Biochemist: The residue that catches my eye here is a histidine, the only one at this site, in a loop beside helices crowded with lysine and glutamate. The target is Zgc:123215, related, from Sarcocystidae, and the binder is an antibody Fv. Here are the sequences, with each chain numbered sequentially.
Target: MAKDAAAGDEKKRRNGRKKKDPNAPRRALSAFMFFAKEKRTEIVAAHPELKSQMTKVGKMVGEAWGKLTPEERKPFEEKAAQDKARYLTEKQEFEQKH
Starting design: VH: QVQLLESGAELARPGASVKLSCKASGYTFTVYFMQWVRQRPGQGLEWIGAIDPGNGDTRYSQKFKGKATLTADTSSSTASMQLSSLASEDSAVYYCARLPLHTGYWGQGTSVTVSS VL: DIQMTQSPSSLSASLGGKVTITCKANQDIDRDLAWYQHKPGKGPRLLIYYANMLQSGISSRFSGSGSGRDYSFSISNLEPEDAATYYCLQLYATPFTFGGGTKLEIK

Structural biologist: That is His47, and heavy-chain Asp57 hydrogen-bonds to it at the start. Bear in mind that every structure and every binding effect here comes from computation, not from an experiment.

Biochemist: Start with heavy-chain p.His102Ile, in CDR-H3. His102 packs against the target's Glu38, Phe76 and Lys79. How does the substitution compare with the baseline?

Structural biologist: It probably matches it, so the baseline stays. Ile102 keeps Glu38 and Phe76, adds a backbone hydrogen bond to Glu38 and loses Lys79, while neighboring Thr103 reaches Pro75. The gains and losses may simply offset.

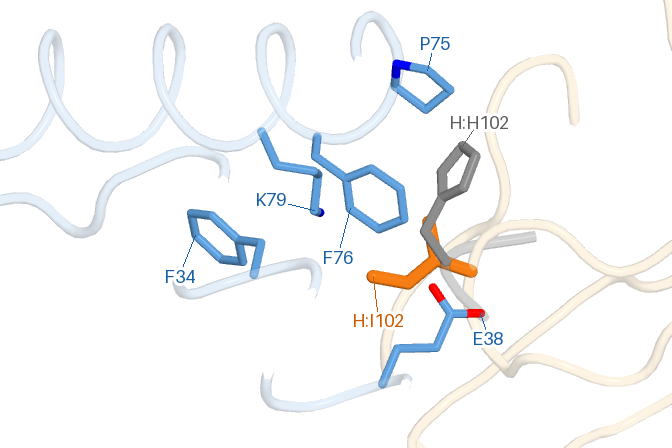
Heavy-chain p.His102Ile, old side chain gray and new one orange, with target residues Glu38, Phe76 and Lys79 among those in blue. In every panel, a dashed line is a polar contact in that particular model; the discussion ignores those that don't recur across predictions.

Biochemist: Next door is heavy-chain p.Leu101Tyr. Leu101 rests on Glu38. Does the change hurt or help binding?

Structural biologist: Neither, by the prediction, and the baseline is unchanged. Tyr101 still lies on Glu38 and also reaches Thr41 and Glu42. The larger ring finds more surface, but apparently not surface that adds much.

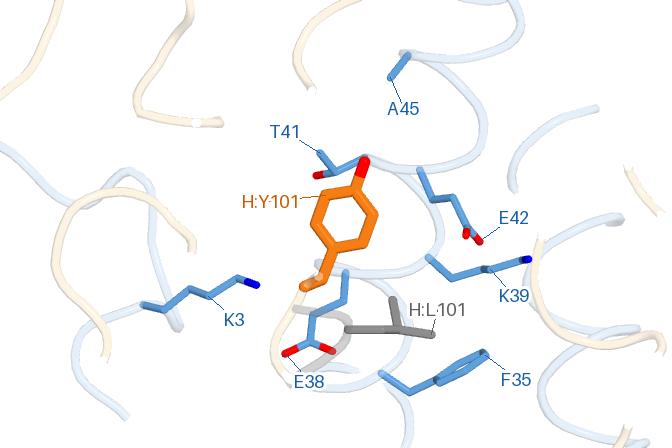
Heavy-chain p.Leu101Tyr, with Glu38, Thr41 and Glu42 among the target residues drawn.

Biochemist: Now CDR-H1, with heavy-chain p.Tyr32Asn. Tyr32 packs against the target's Leu68. What happens to affinity?

Structural biologist: A large decrease is predicted, so the substitution is dropped. Asn32 makes only faint contact with Lys39 and Glu42, and neighboring Val31 lets go of Phe35. A small polar side chain probably can't replace the tyrosine's ring.

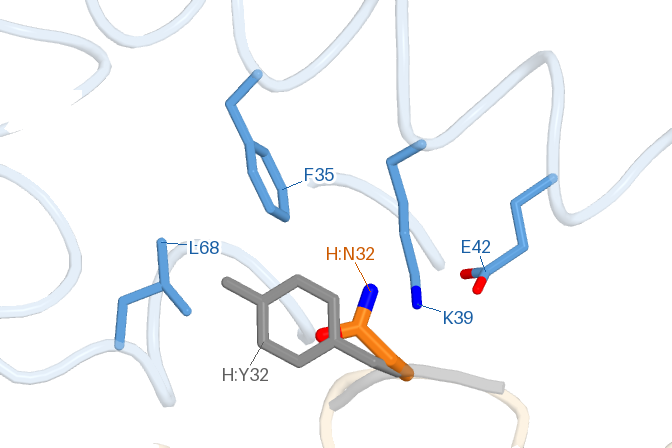
Heavy-chain p.Tyr32Asn, with target residues Phe35, Lys39, Glu42 and Leu68.

Biochemist: Over to CDR-L3. Claim: the light-chain p.Phe96Tyr design is a better binder than the baseline. Phe96 sits against Ala45. Agree or disagree?

Structural biologist: Agree; it is predicted to bind better, and it becomes the new baseline. Tyr96 makes the same listed contact with Ala45, so the contacts don't explain the gain.

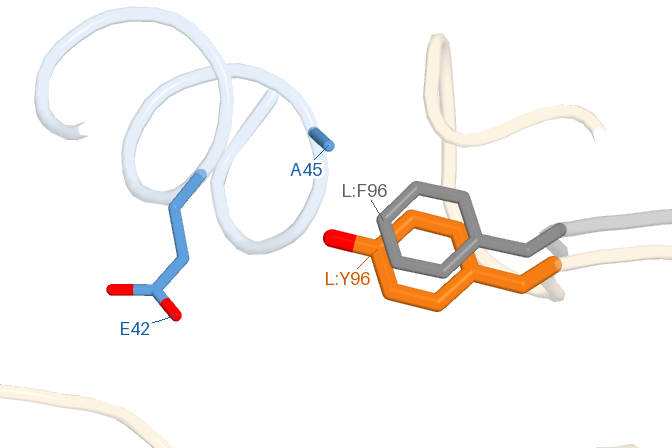
Light-chain p.Phe96Tyr, with target residues Glu42 and Ala45.

Biochemist: With Tyr96 in place, consider heavy-chain p.Pro100Gly in CDR-H3. Pro100 only grazes Glu38. Would glycine help or hurt?

Structural biologist: Hurt, and badly, according to the model; the baseline stays. Gly100 grazes Glu38 just as the proline does, so lost contact isn't the answer. Glycine's extra flexibility, loosening the loop, is a plausible cause.

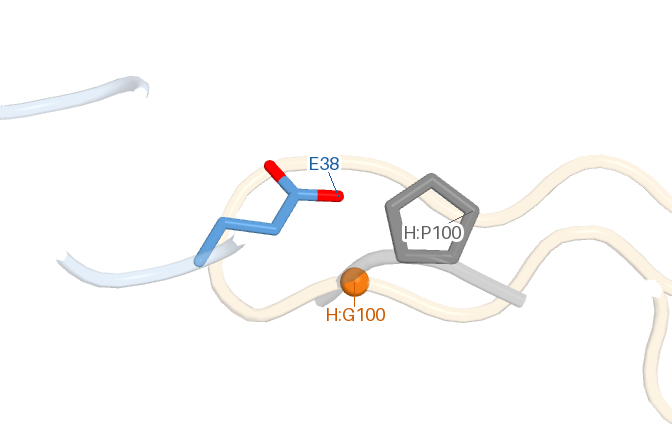
Heavy-chain p.Pro100Gly, with target residue Glu38.

Biochemist: Then a pair, heavy-chain p.Thr28Val plus light-chain p.Tyr96Leu. Thr28 hydrogen-bonds to Glu72 through both backbone and side chain, and Tyr96 packs on Ala45. How does the pair compare?

Structural biologist: It probably underperforms the baseline, so neither change is kept. Val28 retains only the backbone bond, and Leu96 has no steady contact with the target. Val31 also loses Phe35, although light-chain Asp32 gains Thr41 and light-chain Tyr50 gains Glu38. Valine can't make the side-chain hydrogen bond, which may contribute, but the two effects can't be separated.

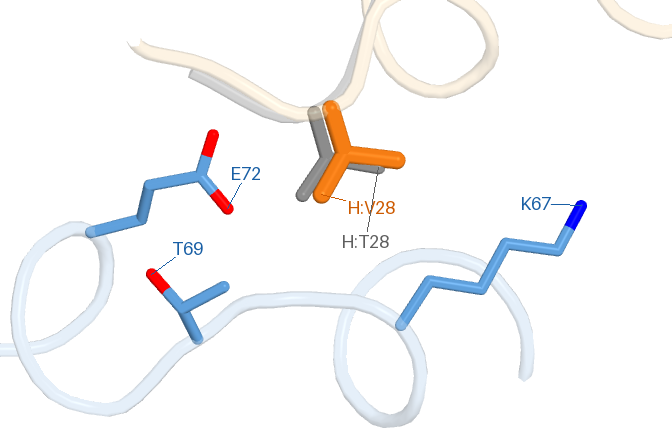
Heavy-chain p.Thr28Val, with target residues Lys67, Thr69 and Glu72.

Biochemist: Heavy-chain p.Val31Ala is a smaller trim. Val31 packs against Phe35, Lys67 and Leu68, with a backbone hydrogen bond to Lys39. Hurt or help?

Structural biologist: It hurts, and the predicted loss is large; valine stays. Ala31 keeps the backbone bond but none of the packing, even though Tyr32 moves onto Leu68. The missing hydrophobic bulk is the likely reason.

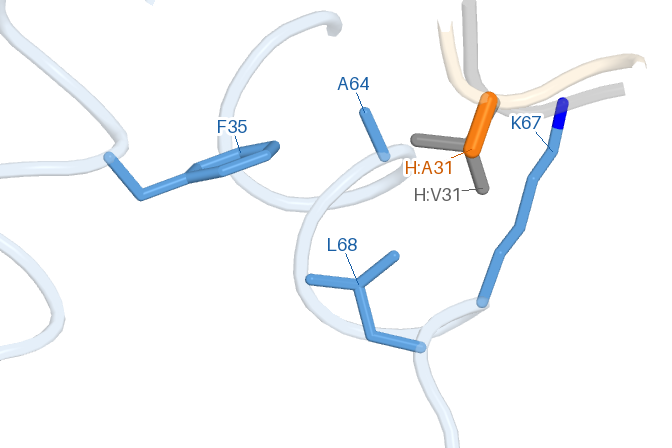
Heavy-chain p.Val31Ala, with target residues Phe35, Ala64, Lys67 and Leu68.

Biochemist: Another pair, heavy-chain p.Pro100Thr plus light-chain p.Thr94Phe. Pro100 still grazes Glu38. Thr94 bonds to the backbone of Ala45 through both its own backbone and its side chain. What is the effect on affinity?

Structural biologist: Affinity is predicted to increase, and both substitutions enter the baseline. Thr100 now hydrogen-bonds to Glu38 and packs on it. Phe94 keeps the backbone-to-backbone bond and covers Ala45 and Ala46. Leu101 gains Lys37, while His102 gives up Phe76. A polar group by Glu38 and an aromatic ring over the alanines both seem suitable, but the credit can't be divided.

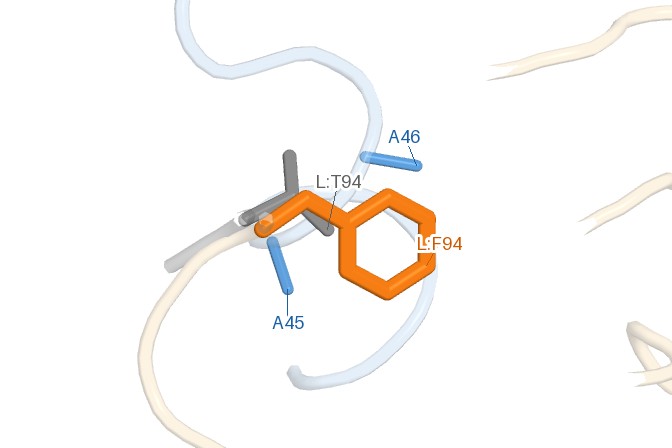
Light-chain p.Thr94Phe, with target residues Ala45 and Ala46.

Biochemist: Back to position 32. Claim: the heavy-chain p.Tyr32Glu design beats this baseline. Tyr32 now lightly touches Phe35, Glu38, Lys39, Glu42, Leu68 and Phe76. Agree or disagree?

Structural biologist: Disagree; it is predicted to bind far worse, and tyrosine remains. Glu32 sits close to Glu38 and Glu42, so like charges probably repel. Thr28 also loses its side-chain bond to the backbone of Lys67, and Phe33 its backbone bond to Glu42.

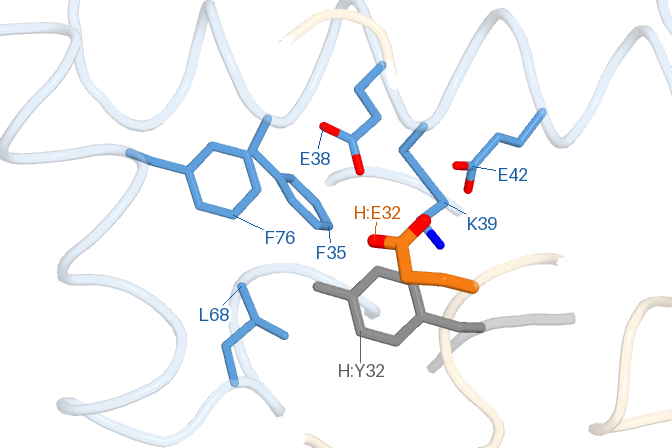
Heavy-chain p.Tyr32Glu, with Glu38, Lys39, Glu42 and Leu68 among the target residues drawn.

Biochemist: Heavy-chain p.Leu101Phe next. Leu101 packs on Lys37 and Glu38. Would phenylalanine help or hurt?

Structural biologist: Hurt, with a large predicted drop, so leucine stays. Phe101 holds the same two residues, while His102 trades packing on Glu38 for Phe76. That doesn't really explain the size of the loss, particularly as tyrosine here looks neutral in the earlier background.

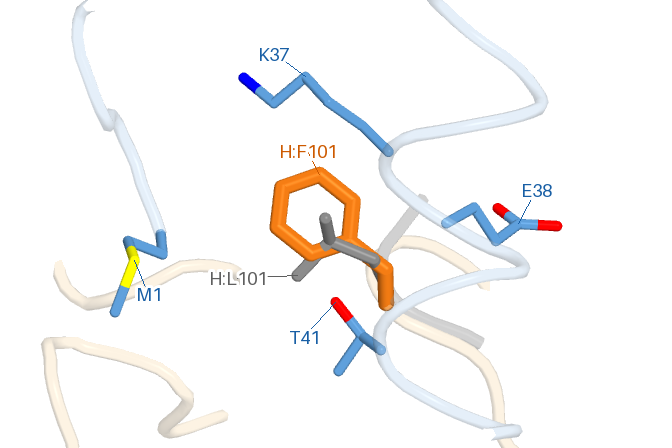
Heavy-chain p.Leu101Phe, with Lys37, Glu38 and Thr41 among the target residues drawn.

Biochemist: Consider heavy-chain p.Thr30Arg + p.Asp57Glu. Thr30 barely meets Lys67, and Asp57 hydrogen-bonds to His47. How does the pair fare against the baseline?

Structural biologist: It probably underperforms, and the baseline holds. Arg30 forms a salt bridge with Glu72 and a side-chain bond to the backbone of Lys67, and Glu57 keeps His47. But the whole binder shifts, and Thr28 exchanges its earlier hydrogen bonds for packing on Glu72 and a side-chain bond to that residue's backbone. Arginine may be competing with Thr28 for Glu72, though the pair leaves this unresolved.

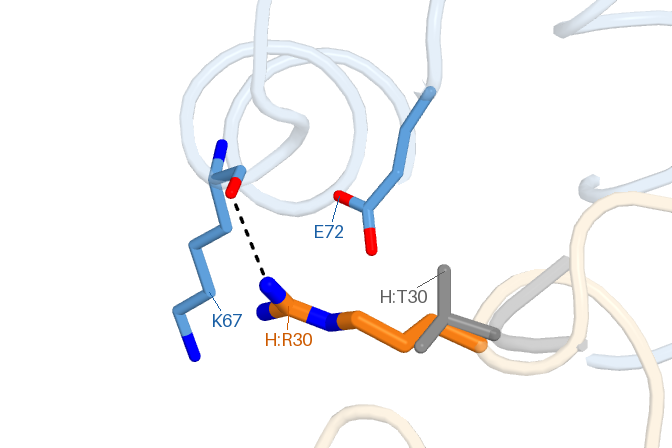
Heavy-chain p.Thr30Arg, with the old binder laid onto the new pose and target residues Lys67 and Glu72.

Biochemist: Heavy-chain p.Leu101Ala removes most of the side chain that packs on Lys37 and Glu38. Does it hurt or help?

Structural biologist: Neither, as far as the prediction can tell; the baseline is kept. Ala101 touches Thr41 instead, and Thr100 adds Glu42. Asp57 loses its bond to His47, and light-chain Tyr50 loses Lys37. The leucine's bulk is apparently not essential.

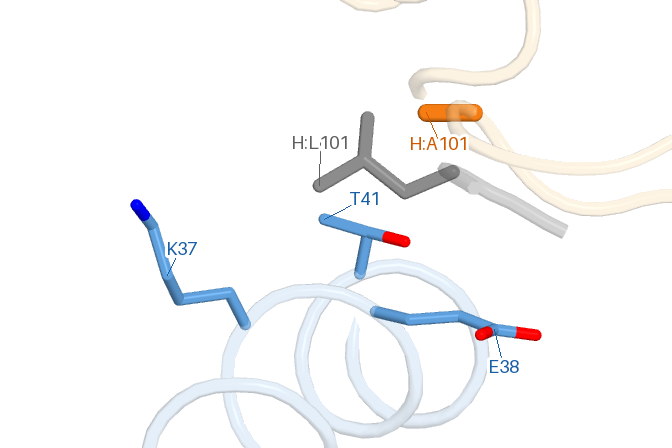
Heavy-chain p.Leu101Ala, with target residues Lys37, Glu38 and Thr41.

Biochemist: Now heavy-chain p.Thr28Asn + p.Phe33Ile. Thr28's side chain bonds to Glu72 and to the backbone of Lys67, and its backbone also bonds to Glu72. Phe33 packs on Glu42 and Ala46, with a backbone bond to Glu42. What happens to affinity?

Structural biologist: It is predicted to decrease sharply, and neither change is adopted. Asn28 loses the side-chain bond to Glu72 but keeps the other two. Ile33 still packs on Glu42, without Ala46 or the backbone bond. Losing the flat aromatic ring may matter, but the shares are unknown.

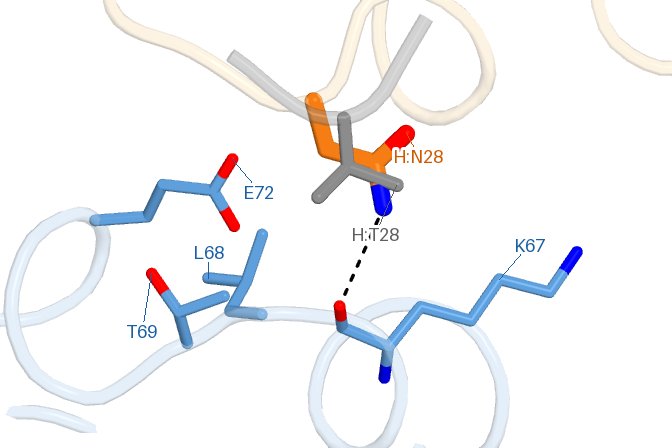
Heavy-chain p.Thr28Asn, with target residues Lys67, Leu68, Thr69 and Glu72.

Biochemist: Claim: heavy-chain p.Val31Tyr + p.Tyr32Trp gives a better binder. Val31 packs on Phe35, Lys67 and Leu68 and has its backbone bond to Lys39; Tyr32 makes its light touches. Agree?

Structural biologist: Disagree; the model puts it far below the baseline, which stands. Tyr31 keeps everything except Phe35. Trp32 packs on Phe35, Glu38, Lys39, Glu42 and Phe76, His102 gains Phe76, and light-chain Gln55 bonds to Lys79. Thr28 loses the Lys67 backbone. More contact doesn't rescue it; two bulkier rings may strain the fit.

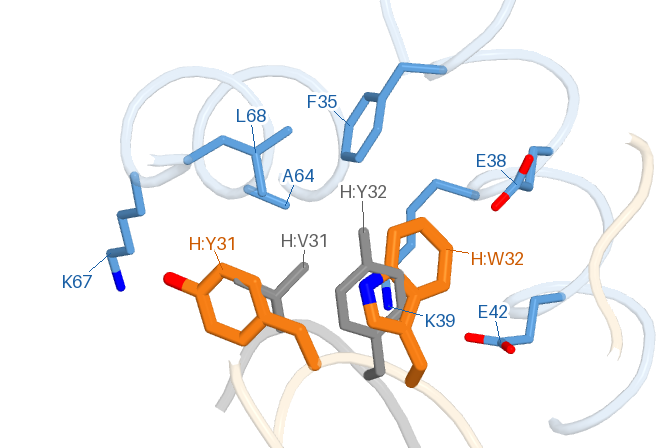
Heavy-chain p.Val31Tyr and p.Tyr32Trp, with Phe35, Lys39, Lys67 and Leu68 among the target residues drawn.

Biochemist: Heavy-chain p.Thr30Glu puts a negative charge where Thr30 just brushes Lys67. Help or hurt?

Structural biologist: Neither, really, on the prediction, so threonine stays. Glu30 also just brushes Lys67. The charges are opposite, but no firm contact forms to exploit them.

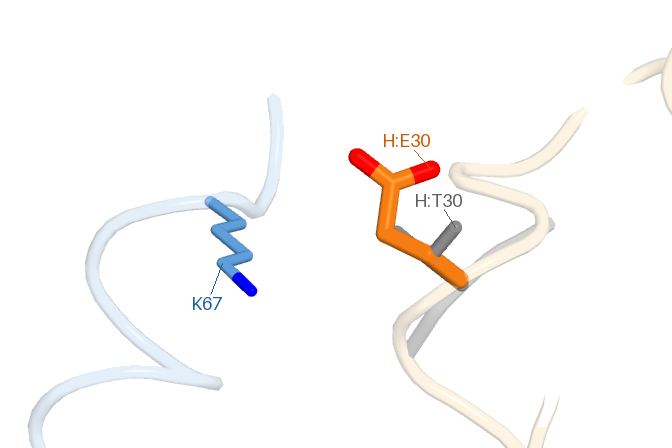
Heavy-chain p.Thr30Glu, with target residue Lys67.

Biochemist: In the light chain, take p.Ala93Ser + p.Phe94Tyr. Ala93 skims Ala45; Phe94 packs on Ala45 and Ala46 and has the backbone bond to Ala45. How does the pair compare?

Structural biologist: It probably matches the baseline, which is retained. Every listed contact survives, and the added hydroxyls bring no new ones.

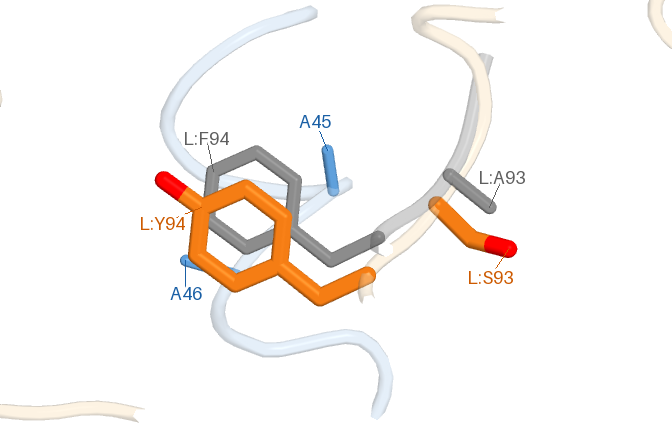
Light-chain p.Ala93Ser and p.Phe94Tyr, with target residues Ala45 and Ala46.

Biochemist: Then heavy-chain p.Phe33Tyr + p.His102Leu. Phe33 packs on Glu42 and Ala46 with its backbone bond to Glu42; His102 hydrogen-bonds to Glu38 and packs on Glu38 and Lys79. Hurt or help?

Structural biologist: Neither, by the prediction, and the baseline stays. Tyr33 keeps its contacts and adds a hydrogen bond to His47. Leu102 loses the bond to Glu38 but gains Phe76. Tyr32 picks up a bond to Glu38, while Leu101 releases that residue. Gains and losses may cancel.

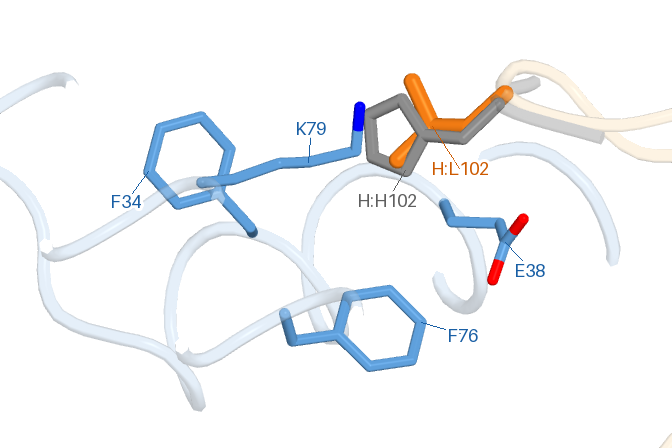
Heavy-chain p.His102Leu, with target residues Phe34, Glu38, Phe76 and Lys79.

Biochemist: And heavy-chain p.Tyr32Asp, replacing the same lightly touching tyrosine? What does it do to affinity?

Structural biologist: A large decrease is predicted, so Tyr32 stays. The model can't settle on a reliable placement for this design, so there are no contacts to interpret. A negative charge facing Glu38 and Glu42 is the likely problem, as with glutamate.

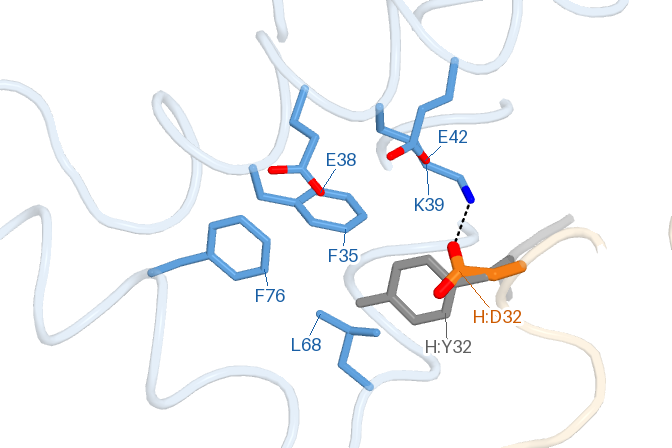
Heavy-chain p.Tyr32Asp, with Glu38, Lys39, Glu42 and Leu68 among the target residues drawn.

Biochemist: So which design comes out on top?

Structural biologist: The baseline carrying heavy-chain p.Pro100Thr and light-chain p.Thr94Phe + p.Phe96Tyr. It is predicted to bind far better than the starting design.
Final design: VH: QVQLLESGAELARPGASVKLSCKASGYTFTVYFMQWVRQRPGQGLEWIGAIDPGNGDTRYSQKFKGKATLTADTSSSTASMQLSSLASEDSAVYYCARLTLHTGYWGQGTSVTVSS VL: DIQMTQSPSSLSASLGGKVTITCKANQDIDRDLAWYQHKPGKGPRLLIYYANMLQSGISSRFSGSGSGRDYSFSISNLEPEDAATYYCLQLYAFPYTFGGGTKLEIK

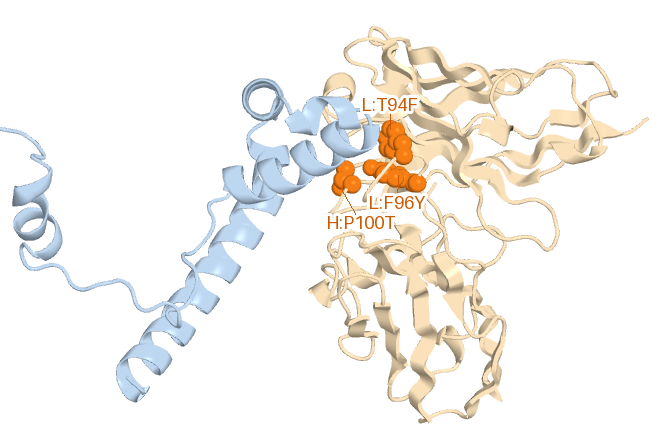
The whole final complex, target pale blue and binder pale orange, with the side chains that differ from the start as orange spheres.

Biochemist: What does this target want from a binder, then?

Structural biologist: The predictions favor a snug, mostly uncharged CDR-H1. Heavy-chain position 32 wants tyrosine: asparagine, aspartate and glutamate each cost a lot, and acids there face Glu38 and Glu42. Position 31 wants valine's bulk against Phe35, Lys67 and Leu68; alanine is too small, and tyrosine fails in a pair. Threonine at 28 looks worth keeping for its bonds to Glu72, and an aromatic at 33 for Glu42 and Ala46, though the evidence for both comes from paired changes.

In CDR-H3, avoid glycine at 100; threonine, which can bond to Glu38, belongs to a favorable pair. Position 101 accepts leucine or alanine, and tyrosine in the earlier background, but not phenylalanine. Position 102 tolerates histidine or isoleucine, and leucine in a pair.

In the light chain, aromatics suit the alanine patch: phenylalanine or tyrosine at 94, and tyrosine over phenylalanine at 96. As for His47, Asp57 reaches it, but the alanine design at 101 loses that bond at no predicted cost, so it looks helpful rather than essential.